Researcher: The target is the HTH-type transcriptional repressor Sco4008 C-terminal domain-containing protein from Actinomycetes.

Target sequence: MDAVEFDADDLPGWAVRMYDENLRHPELVRLVAWLRLERRPTGRLADPSGDEPKLAAIAAAQAAGRLRQGDPSDLLTLVIAMACAWSPTSSVYVATADEPAADHERRRALLRECVARAVAP

Starting minibinder: SSEDEKFYAKAVKELSALKAEAIELRKEILYGGSGDIEKLKEELEDTYDEMEPIIKEIFRRYFLPN

Predicted structure:
């Protein structure tokens, strides 16, 4: 099973799954971030063909009126940024798996709501 | 998935080893008075290049639809 399934019709759920994966694999998040900072990349970090299915799915949902208008790449970028707000790359607070379940549930609920509002038509 | 978790465990080991190698190369560039600095910088870039495909596969697994 892939670690995080993308669903343009459930971006809030997808973001919450990313929150959970960042808790499971903080070492991976740190290693990726370390290399990114060492090489100082600009522009698109992932292979454009790797993102194209997600962008197409967002654009289709926008055309159907199920997601807000706007550049699909900008929307995806903001959803990922929100999902990573508590990841090891955070400047504010890094969540860890050993914190109380209630704290994680509070963050998941807020994340779900913020993403839902951000992407609503 | 079980396959994804095996990949992630291997990726952590490989990336950690490559990061350690890169850190040693940086120390030699900064503090090694008699080394060939340009060759060391090339080796550092080669080390970063080895990390790139591993990180690309992490991103593919993290963000792909099922």

Modeller: The structures and binding outcomes here are all predictions, with no experimental measurements behind them.

Researcher: Where does a candidate with S1W, V12W and R61Y stand relative to our template, the starting binder?

Modeller: Level in predicted binding, so the template stays. Binder Trp1 loses serine's contact with target Met1, Trp12 keeps target Glu27 but trades Leu28 for Leu31, and binder Tyr61 finds no lasting partner. The binder shifts, gaining some contacts and losing others, so the added aromatic bulk seems only to redistribute the packing.

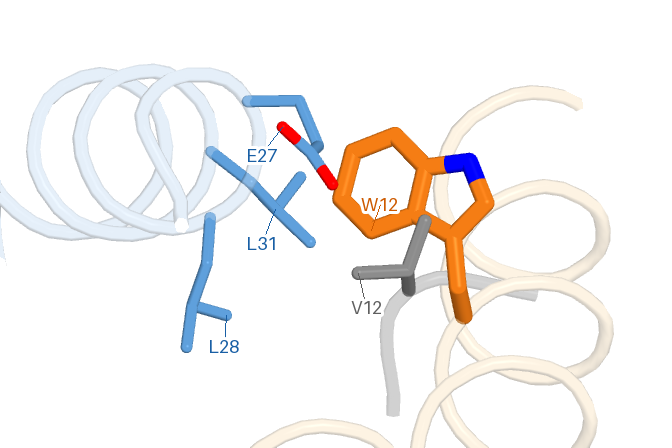
V12W is shown beside target Glu27, Leu28 and Leu31, with the old side chain gray, the new one orange and target residues blue. These views use one predicted model apiece and draw its polar contacts as dashes; the text goes by what most predictions agree on, which may be fewer bonds.

Researcher: Does E45R reduce the binder's affinity?

Modeller: Yes, predicted affinity falls. Glu45, on the binder's second helix, forms a salt bridge with target Arg39. Arginine would put two positive charges together, a likely cause, though the candidate cannot be placed reliably on the target.

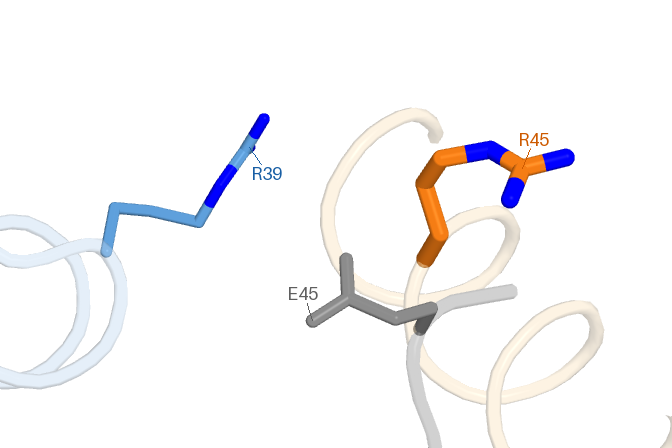
E45R is shown with target Arg39.

Researcher: True or false: N66K makes the binder weaker.

Modeller: False; its computed binding barely shifts. Asn66, at the binder's tail, only grazes target Met1 and Glu5. Lysine forms a salt bridge with target Glu21 but also approaches Arg24, so attraction and repulsion may cancel.

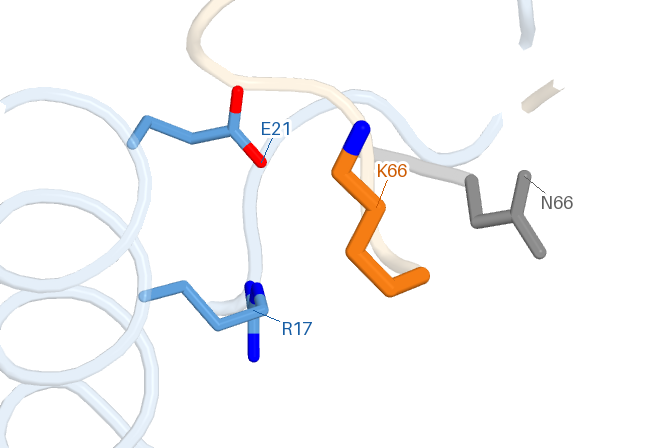
N66K is shown near target Arg17 and Glu21, with the old binder laid onto the new pose.

Researcher: Can N66S out-bind the template?

Modeller: No, a tie is predicted. Serine turns that glancing contact with target Glu5 into packing and a hydrogen bond, and binder Pro65 meets target Pro53. A polar contact at a chain end may gain little over contact with water.

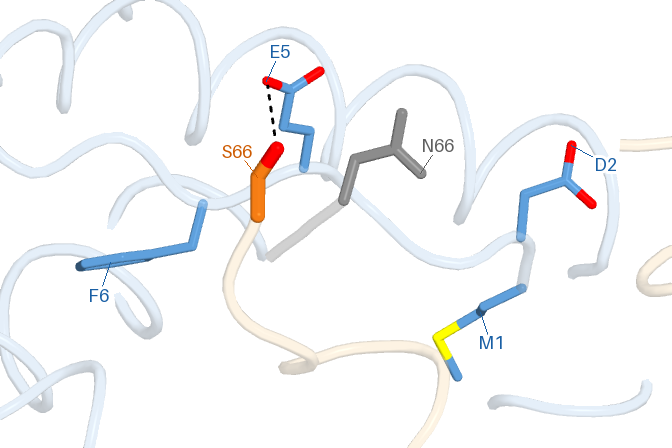
N66S is shown with target Met1, Asp2, Glu5 and Phe6.

Researcher: Is binding diminished with L64V and N66R?

Modeller: No, modelled binding is about the same, and the template stays. In the binder's tail, Leu64 brushes several target residues, whereas valine brushes only Val4. Binder Arg66 has no settled partner, and binder Phe63 stops packing against target Lys54. These contacts seem to matter little in this pose.

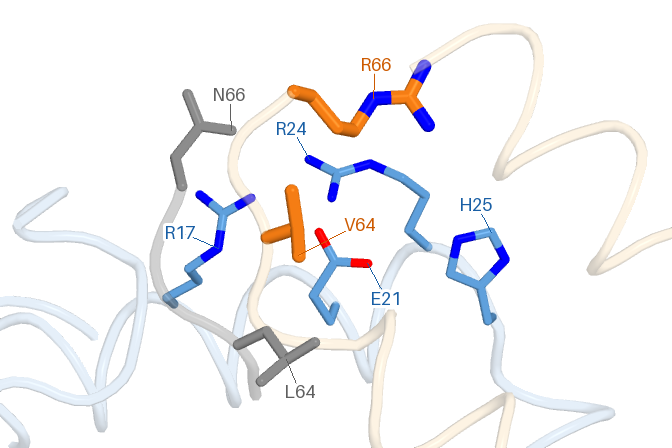
L64V and N66R are shown with target Arg17, Glu21, Arg24 and His25, with the old binder laid onto the new pose.

Researcher: How would I58R change engagement with the target?

Modeller: It greatly weakens predicted engagement. Ile58, on the binder's second helix, lightly touches target Leu28 and Val32. No reliable pose emerges with arginine, but a long, charged side chain would plausibly be costly to bury against that hydrophobic pair.

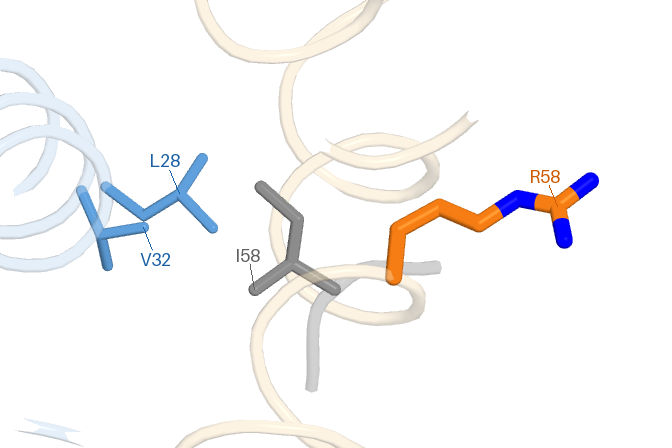
I58R is shown beside target Leu28 and Val32, with the candidate laid onto the earlier pose.

Researcher: Where does R61M stand against the template?

Modeller: Ahead in predicted binding, and it becomes the template. Binder Arg61, late in the second helix, skims target Ala3 and Val4, while methionine makes no steady contact. Binder Ile58 now rests against target Leu28, and binder Glu5 no longer lies near the like-charged target Glu21, although binder Tyr62 loses its hydrogen bond to target Asn22. The benefit may be indirect; methionine's own contacts do not explain it.

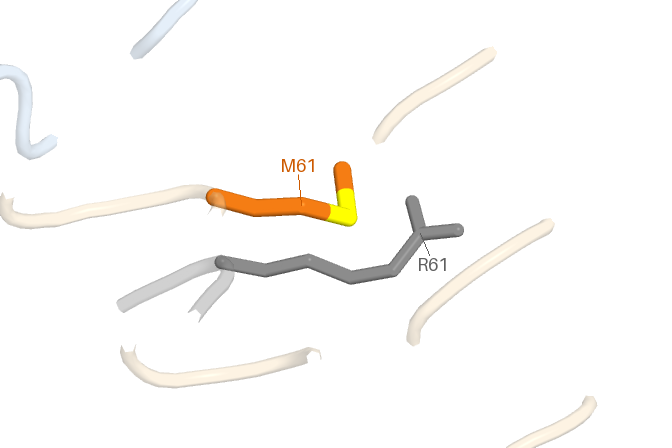
R61M is shown with no target residue close enough to draw.

Researcher: Do Y8H and R26Y together reduce affinity?

Modeller: Yes, computed affinity drops sharply. On the binder's first helix, Tyr8 lies against target His25 and Leu28, and Arg26 forms a salt bridge with target Glu38. Histidine offers less hydrophobic surface and tyrosine lacks the positive charge. Either could be responsible, and there is no dependable pose to inspect.

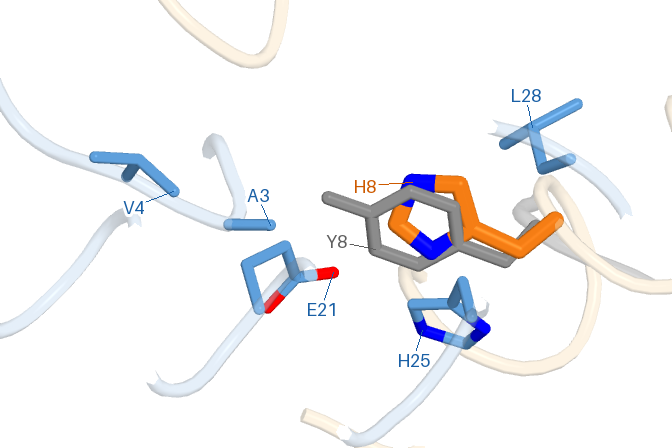
Y8H is shown with target Ala3, Val4, Glu21, His25 and Leu28.

Researcher: True or false: Y8F with Y62M weakens binding.

Modeller: False; predicted binding hardly moves, so the template stays. Binder Phe8 retains target His25 and Leu28 and adds Met1. At the end of the second helix, binder Met62 replaces tyrosine's packing against target Val4 with a hydrogen bond between backbones, and leans on target Glu21. The exchange appears roughly even.

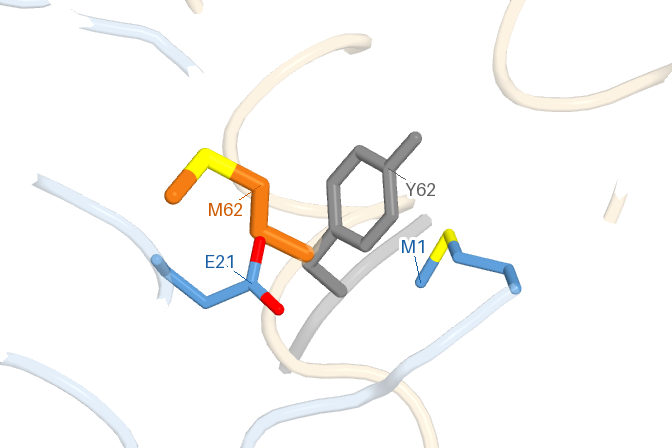
Y62M is shown near target Met1 and Glu21, with the old binder laid onto the new pose.

Researcher: Can Y8F with F63Y out-bind the template?

Modeller: No, they tie in the predictions. Binder Phe8 keeps its partners and adds target Ala3. Binder Tyr63, like the phenylalanine before it, sits against target Trp14, Met18 and Lys54, with a backbone hydrogen bond to that lysine. Its added hydroxyl finds no target partner here.

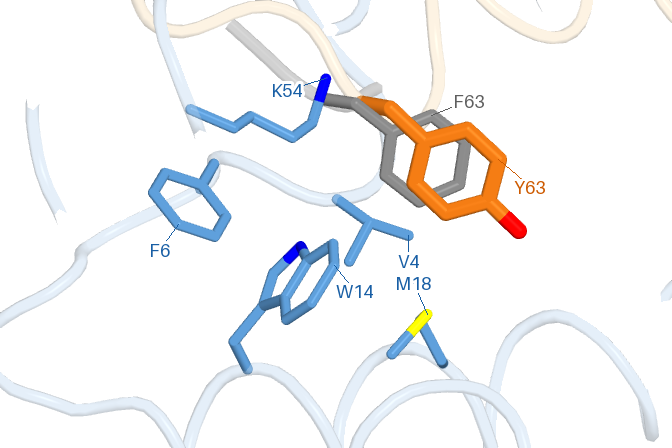
F63Y is shown with target Val4, Phe6, Trp14, Met18 and Lys54.

Researcher: Is binding diminished with L15F, K56M and F59D?

Modeller: Yes, modelled binding is diminished. Binder Phe15 keeps target Leu31 and adds Leu35. On the second helix, however, Met56 gives up lysine's salt bridge with target Asp47, and Asp59 brings a negative charge near that same aspartate, where phenylalanine grazed target Val32 and Arg36. Swapping attraction for repulsion is a plausible cause, though no mutation is isolated.

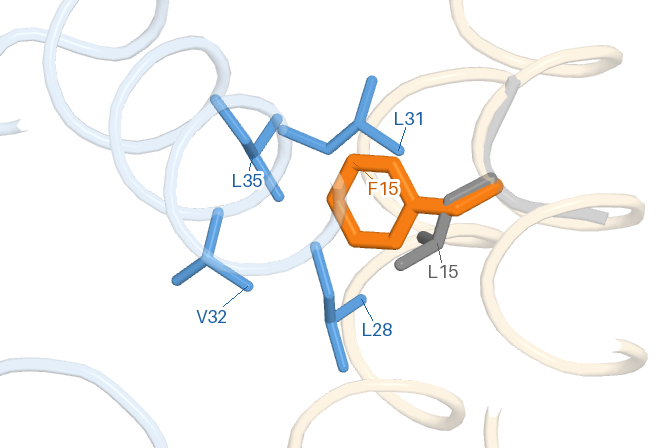
L15F is shown with target Leu28, Leu31, Val32 and Leu35.

Researcher: How would Y8F alone change engagement?

Modeller: Predicted engagement is essentially unchanged, and the template stays. Both rings rest against target His25 and Leu28, suggesting that the hydroxyl is dispensable.

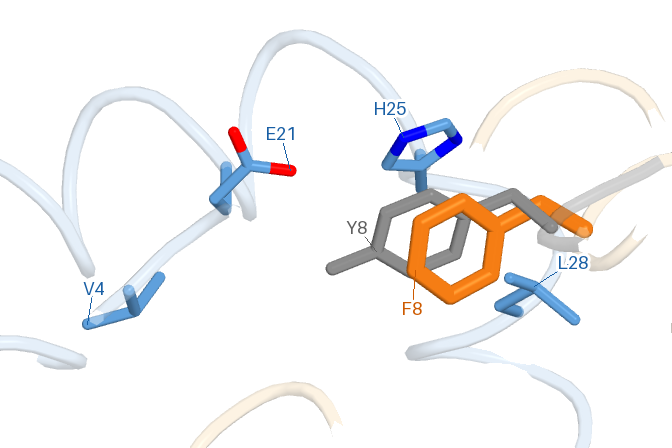
Y8F is shown with target Val4, Glu21, His25 and Leu28.

Researcher: Where does the combination of Y8F, I55S and Y62M stand?

Modeller: Ahead in predicted binding, so all three enter the template. Binder Phe8 keeps its partners, while Ser55, midway along the second helix, loosens isoleucine's hold on target Val32 and Leu35. The pose shifts, and binder Met62 lies against target Glu21, His25 and Val29, where tyrosine met Val4. Binder Ile58, Phe59 and Phe63 gain packing against target Val32, Arg36 and Asn22, respectively.

Since Y8F with Y62M only ties, I55S makes the difference in this combination. Its smaller side chain may let the helix settle differently, improving its neighbours' fit.

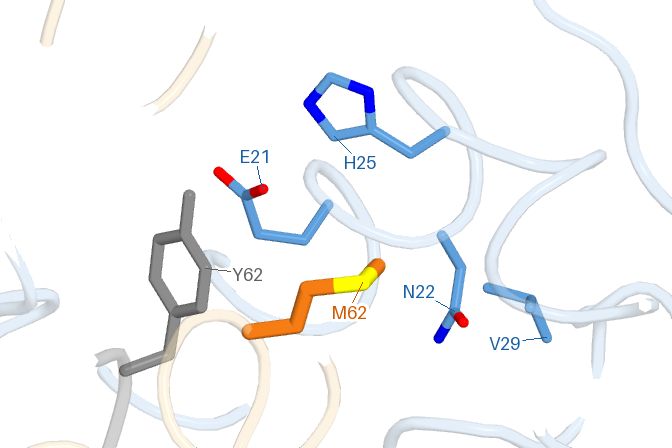
Y62M is shown with target Glu21, Asn22, His25 and Val29, with the old binder laid onto the new pose.

Researcher: Do E3L, V12R and P65I reduce affinity?

Modeller: No, expected affinity stays about level, and none is kept. Binder position 3 has no steady partner either way. Binder Arg12 retains target Leu28 and adds a salt bridge with Glu27. In the tail, Ile65 loosens proline's packing against target Ala3 and Val4, and binder positions 64 and 65 lose their backbone hydrogen bonds to target Lys54. Gains and losses may offset each other.

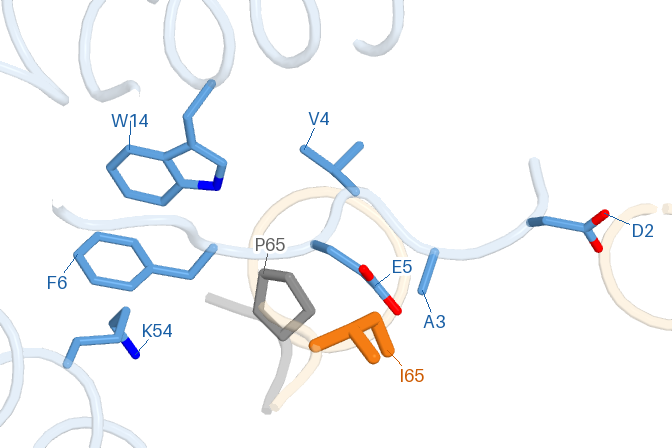
P65I is shown with target Asp2, Ala3, Val4, Glu5, Phe6, Trp14 and Lys54.

Researcher: True or false: F63Y with L64M makes a weaker binder.

Modeller: False, it is predicted to be stronger and becomes the template. Binder Tyr63 keeps the ring's contacts with target Met18 and Asn22, adding a hydrogen bond to Asn22 and a backbone hydrogen bond to Trp14. Binder Met64 holds target Lys54 as leucine did but loses Trp14. The shifted pose may give tyrosine a polar partner it lacked earlier, though either mutation could supply the gain.

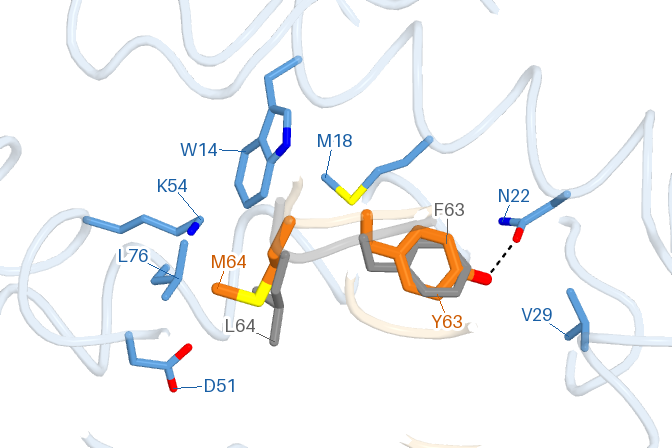
F63Y and L64M are shown with target Trp14, Met18, Asn22, Val29, Asp51, Lys54 and Leu76.

Researcher: Can I58V out-bind the template?

Modeller: Yes, it is predicted to, and it is kept. Valine covers target Leu28 and Val32 as isoleucine does, with one carbon fewer. Binder Asp4 gains a hydrogen bond to the backbone of target Ala3, and binder Pro65 regains packing against target Val4. The smaller hydrophobic side chain may let the binder seat more comfortably.

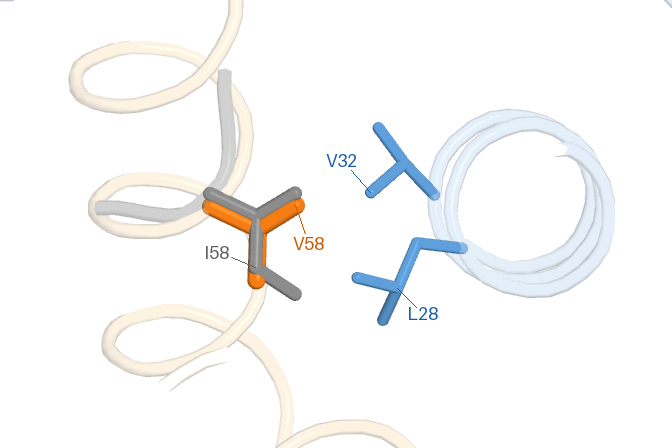
I58V is shown with target Leu28 and Val32.

Researcher: Which design is best overall?

Modeller: The one carrying Y8F, I55S, I58V, R61M, Y62M, F63Y and L64M. It is predicted to bind far better than the start, with a confidently modelled interface.

Its sequence: SSEDEKFFAKAVKELSALKAEAIELRKEILYGGSGDIEKLKEELEDTYDEMEPISKEVFRMMYMPN

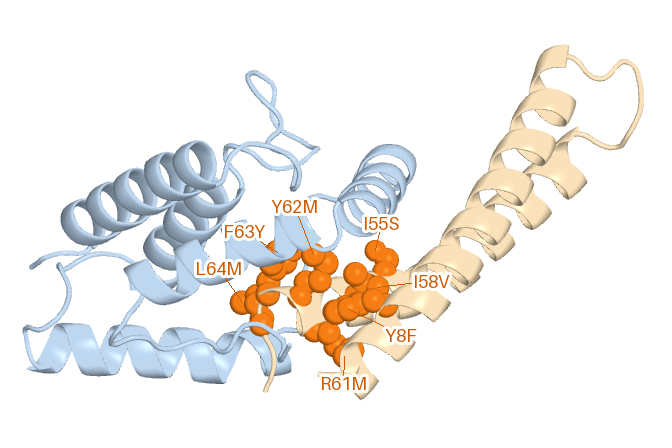
The whole final complex is shown with the target pale blue, the binder pale orange and side chains that differ from the start as orange spheres.

Researcher: What does this target want from a binder?

Modeller: The predictions favor hydrophobic cover for target Leu28, Leu31, Val32, Trp34 and Leu35, supplied by binder Phe8, Val12, Leu15, Tyr48, Met51 and Val58. Binder position 8 takes phenylalanine or tyrosine, and 58 suits a compact hydrophobic residue. Beside that patch they favor complementary charges: binder Arg26 for target Glu38, and binder Glu45, Asp49 and Glu52 for target Arg39.

Further along the binder, they favor methionine over arginine at 61, a small serine at 55 in company with Phe8 and Met62, and Tyr63 with Met64 to engage target Met18, Asn22 and Lys54. Binder position 66 tolerates several polar side chains. They disfavor arginine at binder 45 or 58, the pairing of His8 with Tyr26, and the combination that removes binder Lys56 while setting an acid near target Asp47.